# Reshaping a minibinder against a DUF5659 protein

The starting design is a 92-residue helical minibinder that rests three of its helices against a DUF5659 domain-containing protein from Pseudomonadota.

Target sequence (possibly one domain of the protein): MKQNICTSDIVLAATLKVQGFQLDRIEKQGNRGIFHFPDVPRSTIQDFDLGKCLVEPAEFNNAIKALTTATRRII

Starting design: SDDDDEFFRIYEKFMKAMQKRVREIVKNNDISDLSEDEVKRLWASLSDVVPEYQGEFSEFAEENPDLEDFVEELFNEDSIYQLFLLLLRSLS

Here is the predicted structure of the unmutated complex.
């Protein structure tokens, strides 16, 4: 079962990005980024919550940078 | 921008420190079957790393308000614990 994920949690968002999920859009509320990922399996979210997700640390760091930079570009 | 470069320099230092401590945990412990209580104990043993870098980020964020929300979200208690779990899993 899949769901659309809407989150301000940059750790979750970077994990989803590294795992190859498509970032649909970033909504900006003040200076806060809200990250939208469509069609994320429920099992992926369960794995994240349980600390079972694997990320390559350099890719994760790059994802944090990409998400932060992209949010700052939104006027 | 220079502000983006400095933010990520601080973040990379934090991540390097976290990775070093997690690699030590992985090296010194049998992590193949940790209980929830044991994971929380190991997390508590790293409790000094987060405040040091959180302080540096907070000082930077005072000068760069548009980054304040990212610092708040990154160092949210649940998020920073999930970062620890990610590193523990990924570096083992």
């Amino acid at each position: 079962m899949k769901q659309n994920i809407c989150t301000s949690d940059i750790v979750l968002a970077a994990t989803l990005k590294v795992q190859g999920f498509q970032l649909d859009r970033i909504e900006k509320q003040g200076n806060r980024g809200i990250f939208h990922f469509p069609d994320v399996p429920r099992s992926t979210i369960q794995d994240f919550d349980l600390g079972k997700c694997l990320v390559e640390p350099a890719e994760f760091n790059n994802a944090i940078k990409a998400l932060t930079t992209a949010t700052r570009r939104i006027i | 921008s220079d502000d983006d470069d400095e933010f990520f320099r601080i973040y990379e230092k934090f991540m390097k420190a976290m990775q070093k401590r997690v690699r030590e945990i992985v090296k010194n412990n049998d992590i193949s079957d940790l209980s929830e209580d044991e994971v929380k104990r190991l997390w508590a043993s790293l409790s000094d790393v987060v405040p040091e870098y959180q302080g540096e980020f907070s000082e930077f964020a005072e000068e760069n308000p548009d980054l304040e929300d990212f610092v708040e979200e990154l160092f949210n208690e649940d998020s920073i614990y999930q970062l620890f779990l990610l590193l523990l899993r990924s570096l083992s």

The binder's helix 1 lies along the target helix bearing Asn61, Ile64, Lys65 and Thr68. Helix 3 presents acidic side chains to the target's Arg32 and Arg72, while helix 4 covers a largely nonpolar patch around target Phe48, Val55 and Phe60.

Every structure and binding effect here is a model prediction, and none is an experimental finding. Each candidate makes replacements in the binder and is compared with the working design, the best one so far.

## 1. Positions 69 and 82

Asp69→Glu with Gln82→Lys is computed to be favorable, and becomes the working design. On helix 4, Lys82 still touches target Phe48 but trades a hydrogen bond to the backbone of Asp49 for a salt bridge with its side chain. On helix 3, Glu69 stays against target Asn31 and Arg32, losing a backbone hydrogen bond. The new charge pair plausibly helps, though neither replacement is tested alone.

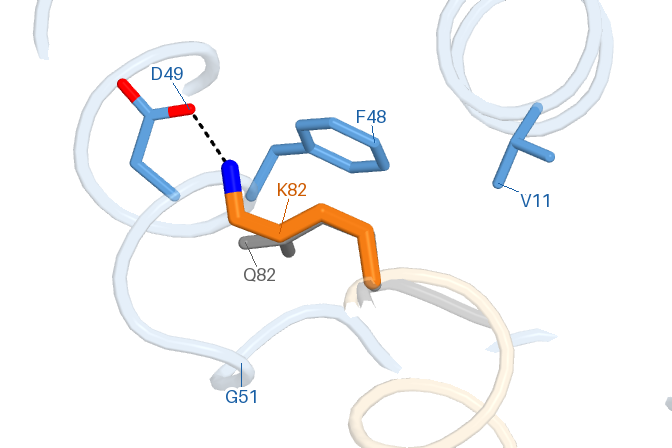
Gln82→Lys near target Phe48 and Asp49, with the old side chain gray, the new one orange and target residues blue. The close-ups each come from a single predicted structure, whose polar contacts are dashed; the text counts only contacts that most of the models share.

## 2. Positions 11 and 69

Tyr11→Met and Glu69→His are together computed to be unfavorable. Met11, on helix 1, keeps tyrosine's contact with target Ile64 but loses the hydrogen bond to Asn61. His69 touches the same target residues as before, without a negative charge to complement Arg32. Either change could be responsible.

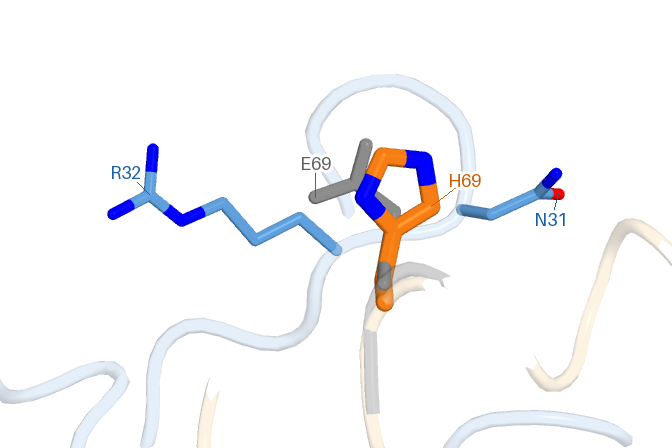
Glu69→His beside target Asn31 and Arg32.

## 3. Positions 11 and 82

For Tyr11→Asp with Lys82→Met, the computed effect is unfavorable. Asp11 hydrogen-bonds to target Asn61 but no longer packs against Ile64. Met82 preserves lysine's packing yet cannot form its salt bridge with target Asp49. Both losses may contribute.

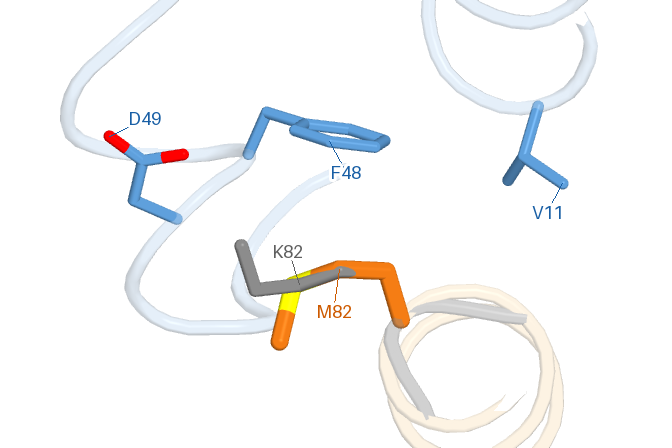
Lys82→Met near target Phe48 and Asp49.

## 4. Positions 73 and 83

Glu73→Asp with Leu83→Glu is computed to be roughly neutral, so the working design stands. The shorter Asp73, on helix 3, leaves target Ser8 and pairs with Arg32. Glu83 keeps leucine's contacts with target Val11 and Phe60. A charge on such a nonpolar surface is usually costly, so opposing effects may be cancelling.

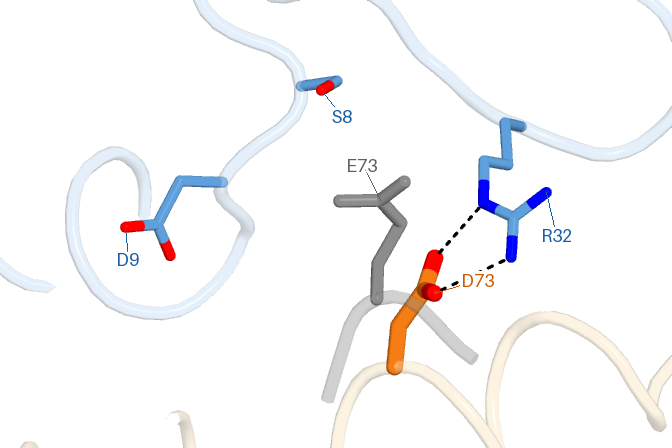
Glu73→Asp near target Ser8 and Arg32.

## 5. Positions 73 and 86

Pairing Glu73→Asp with Leu86→Ile is computed to be strongly unfavorable. Asp73 again turns from target Ser8 to Arg32. On helix 4, Ile86 keeps target Val55 and reaches Phe48, but loses Cys53 and Phe60. Since Asp73 also appears in the neutral candidate 4, suspicion falls on isoleucine, whose branch near the backbone may fit this patch poorly.

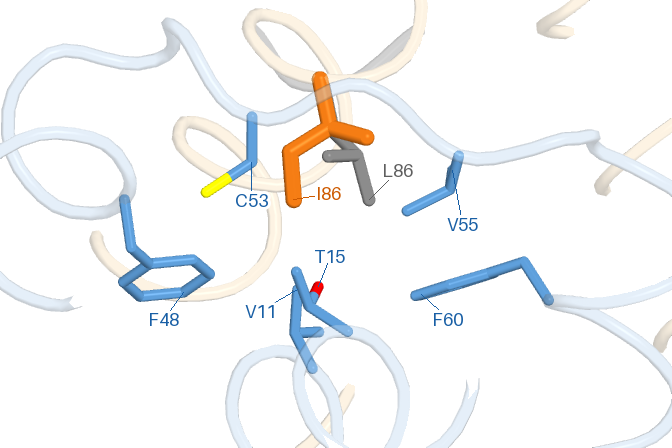
Leu86→Ile among target Phe48, Cys53, Val55 and Phe60.

## 6. Positions 7 and 69

Phe7→Ile and Glu69→Arg prove strongly unfavorable in the computation. The Phe7 ring on helix 1 rests on target Thr68, whereas the smaller isoleucine finds no lasting contact. Arg69 brings a positive charge close to target Arg32. Lost packing and repulsion probably add up.

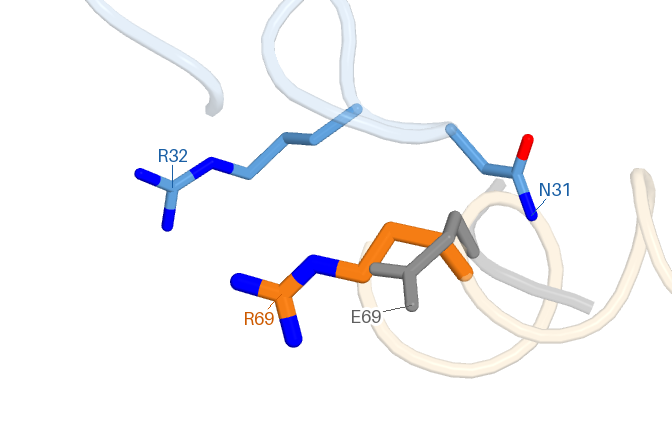
Glu69→Arg beside target Asn31 and Arg32.

## 7. Positions 66 and 67

The candidate with Asp66→Glu and Leu67→Gln is computed to be highly unfavorable. Both sit on helix 3 by target Arg72. Glu66 loses aspartate's salt bridge to it, making only a backbone hydrogen bond to target Asn31. Gln67 still touches Arg72 but is more polar than leucine. Keeping a charge evidently does not guarantee keeping its partner.

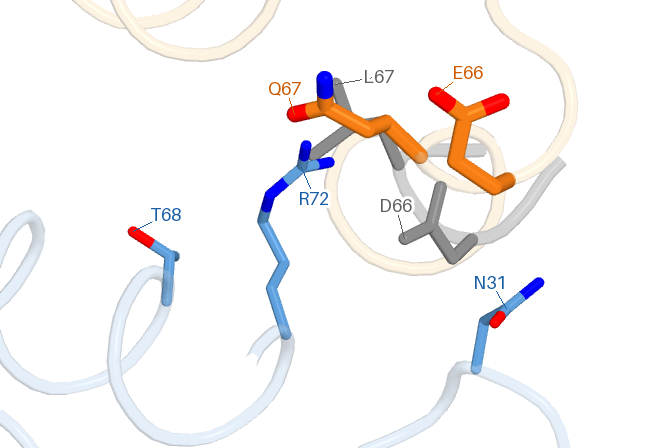
Asp66→Glu and Leu67→Gln near target Asn31 and Arg72.

## 8. Positions 11 and 12

Tyr11→Met with Glu12→Asp is computed to be favorable, and both are carried forward. Met11 retains target Ile64 and releases Asn61. Its neighbor Asp12 takes up hydrogen bonding to Asn61 while preserving the salt bridge to target Lys65. That handover may explain why methionine fares better here than in candidate 2, although Glu69 is also intact this time.

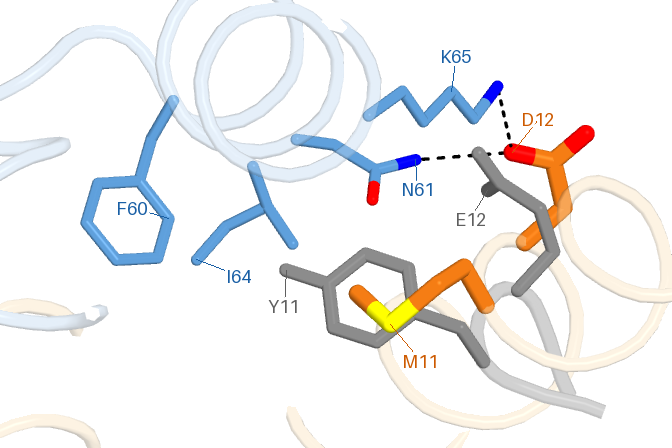
Tyr11→Met and Glu12→Asp by target Asn61, Ile64 and Lys65.

## 9. Positions 8 and 67

Little computed change follows from Phe8→Gln and Leu67→Met, and neither is kept. Gln8, on helix 1, remains against target Lys65 and adds a hydrogen bond to the Asn61 backbone. Met67 touches target Thr68 as well as Arg72. Losses elsewhere, including binder Asp12's salt bridge, may offset these gains.

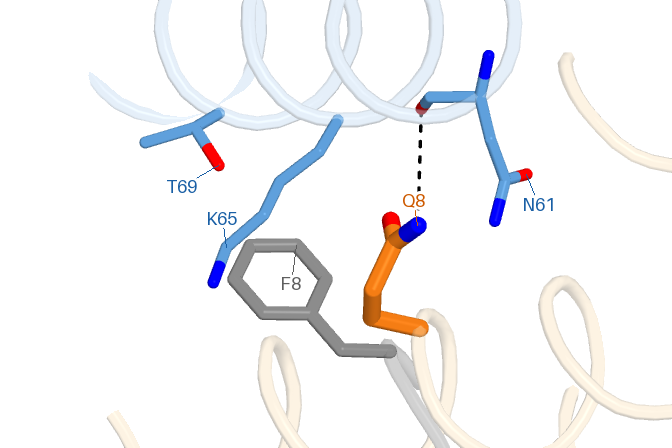
Phe8→Gln near target Asn61 and Lys65.

## 10. Positions 64 and 85

Asn64→Met with Leu85→Phe is computed to be unfavorable. The binder's Asn64, in a loop, only grazes target Arg72, and methionine makes no persistent contact. Phe85, on helix 4, meets just target Gly51, as leucine does. The added bulk finds no new partner, but the contacts do not clearly explain the decline.

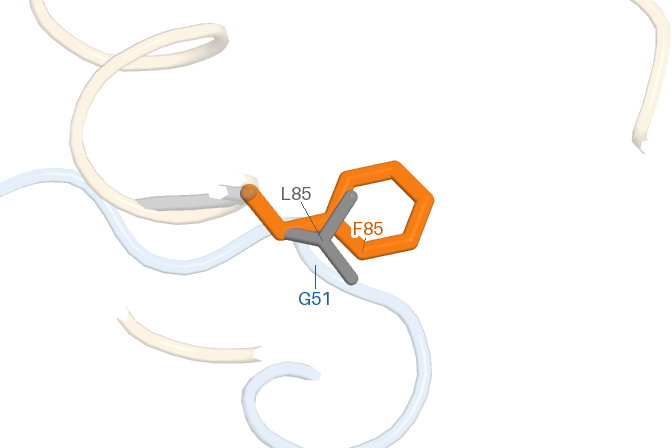
Leu85→Phe beside target Gly51.

## 11. Positions 86 and 89

With Leu86→Lys and Arg89→Pro, the computed result is strongly unfavorable. No reliable bound arrangement emerges, so new contacts cannot be described. In the working design, Leu86 covers target Cys53, Val55 and Phe60, and Arg89 lies against Lys52 and Leu54. Lysine would put a charge on a nonpolar patch, and proline could distort helix 4.

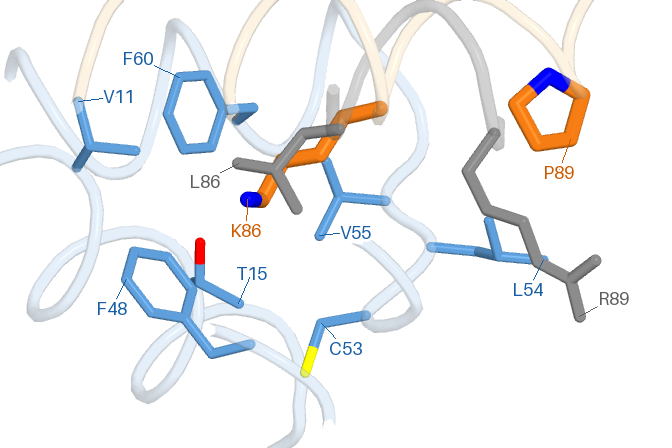
Leu86→Lys and Arg89→Pro near target Cys53, Leu54, Val55 and Phe60.

## 12. Positions 66 and 70

Asp66→Glu plus Phe70→Glu is computed to be highly unfavorable. Glu66 again loses the salt bridge to target Arg72. Glu70 forms one instead, but abandons the ring's packing between helix 3 and target Ile10, Ile64 and Thr68. An exchanged charge pair seemingly cannot make up for that nonpolar contact.

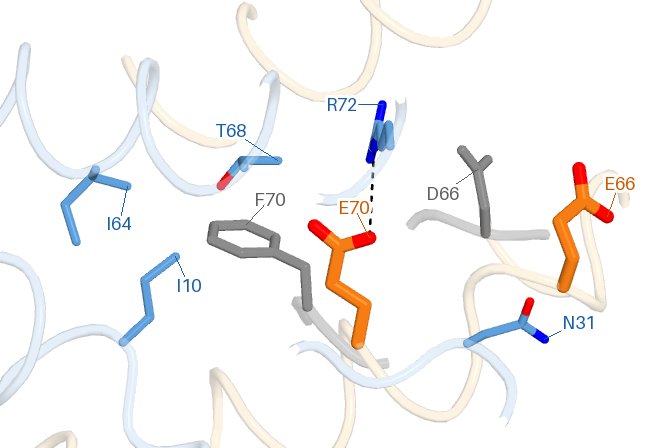
Phe70→Glu and Asp66→Glu near target Ile10, Ile64, Thr68 and Arg72.

## 13. Positions 60 and 73

The computed effect of Phe60→Leu with Glu73→Asp is favorable, making this the working design. The binder's position 60, on helix 2, has no stable target contact in either form. Asp73 gives up target Ser8, keeps the Arg32 salt bridge and now packs against that arginine. Helix 1 also gains contacts with target Lys65 and Thr69. A subtle repositioning may contribute, but the credit cannot be divided.

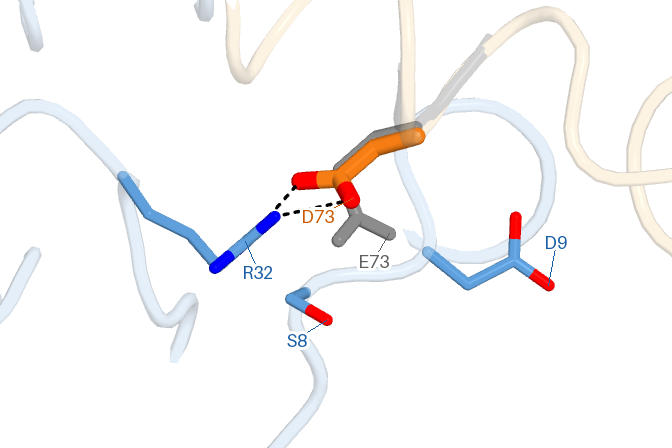
Glu73→Asp near target Ser8, Asp9 and Arg32.

## 14. Positions 5 and 59

Asp5→Arg and Glu59→Ala are computed to make essentially no difference, and are not adopted. These positions, on helices 1 and 2, stay clear of the target before and after, which may be why the charge changes are tolerated.

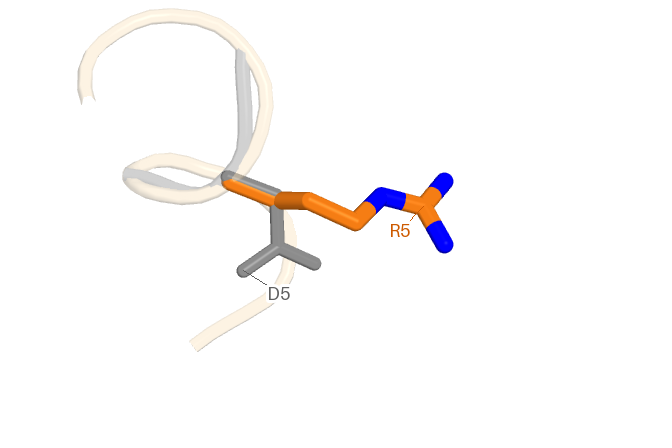
Asp5→Arg, with no target residue close enough to draw.

## 15. Positions 66 and 67

Introducing Asp66→Lys and Leu67→Lys is computed to be strongly unfavorable. Lys66 loses the salt bridge with target Arg72 and touches Ile75 instead, while Lys67 sets a positive charge beside that arginine. Attraction has probably turned to repulsion.

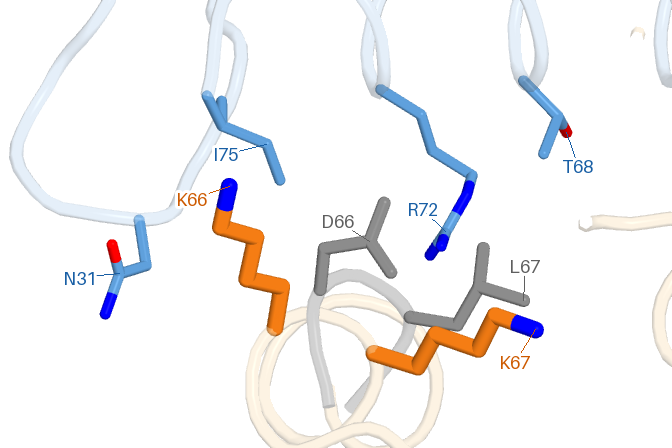
Asp66→Lys and Leu67→Lys near target Arg72 and Ile75.

## 16. Positions 54 and 57

Gln54→Lys with Phe57→Met comes out as unfavorable in the computation. Neither helix 2 position holds a target contact before or after, yet binder Asp4 and Phe7 lose some of theirs. Altered packing within the binder is a possible cause, though direct contacts offer no explanation.

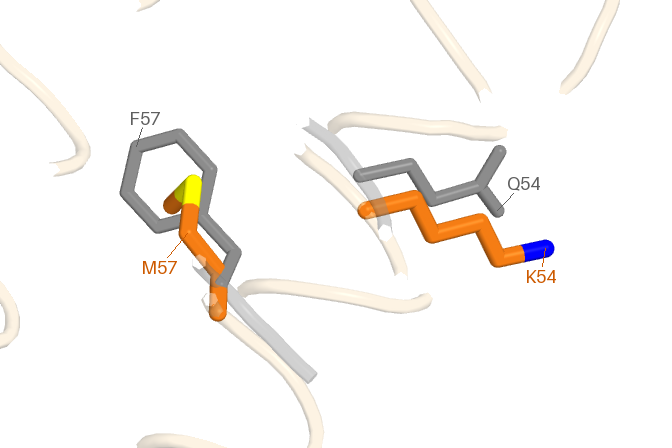
Gln54→Lys and Phe57→Met, with no target residue close enough to draw.

## 17. Positions 11 and 89

Met11→Thr and Arg89→Phe are computed to be unfavorable as a pair. The shorter Thr11 keeps target Lys65 but loses Ile64. Phe89 touches only target Gly51, giving up arginine's packing on Lys52 and Leu54 and its hydrogen bond to the Lys52 backbone. Both sites seem to benefit from long, flexible side chains.

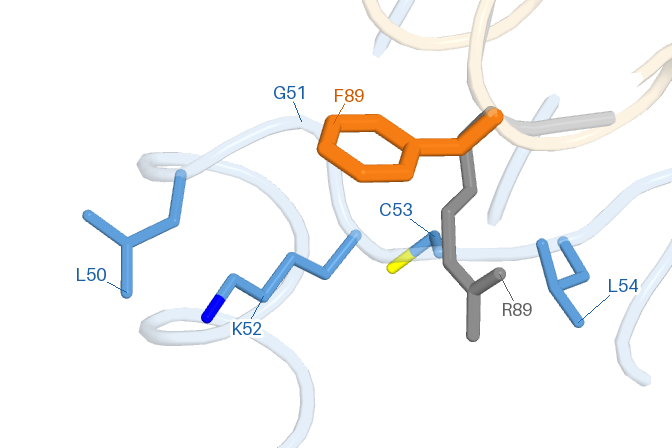
Arg89→Phe near target Gly51, Lys52 and Leu54.

## The resulting design

Candidate 13 is the best overall, carrying Tyr11→Met, Glu12→Asp, Phe60→Leu, Asp69→Glu, Glu73→Asp and Gln82→Lys. It is computed to be far more favorable than the starting design, with a confidently predicted interface.

Final design: SDDDDEFFRIMDKFMKAMQKRVREIVKNNDISDLSEDEVKRLWASLSDVVPEYQGEFSELAEENPDLEEFVEDLFNEDSIYKLFLLLLRSLS

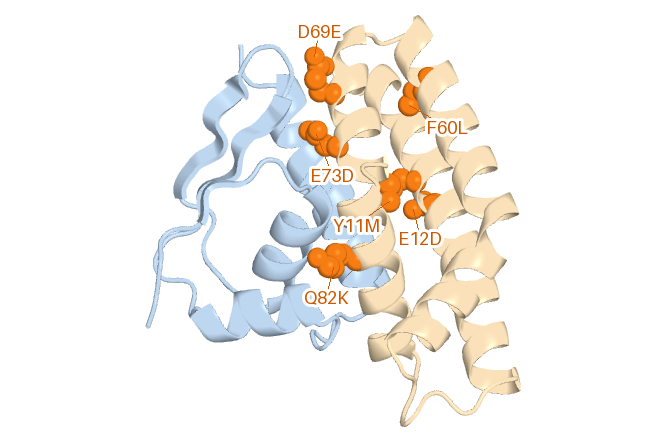
The final complex, with the target pale blue, the binder pale orange and side chains that differ from the start as orange spheres.

## What this target wants from a binder

The predictions favor well-fitted nonpolar contacts bordered by complementary charges, although paired replacements leave each position's share uncertain.

For packing, they favor binder Leu86 on target Cys53, Val55 and Phe60, aromatic rings at 7 and 70 by Thr68, and a side chain at 11 long enough to reach Ile64. Leucine or methionine at 67 suits the flank of target Arg72.

For polar contacts, they favor binder Asp66 facing target Arg72, acids at 69 and 73 around Arg32, Asp12 between Asn61 and Lys65, Lys82 opposite Asp49, and Arg89 along Lys52 and Leu54.

The models argue against positive charge near target Arg32 or Arg72, lengthening Asp66, isoleucine at 86, charge at 70 or 86, and proline in helix 4. Helix 2 also deserves care, since replacements there accompany computed changes in both directions without touching the target.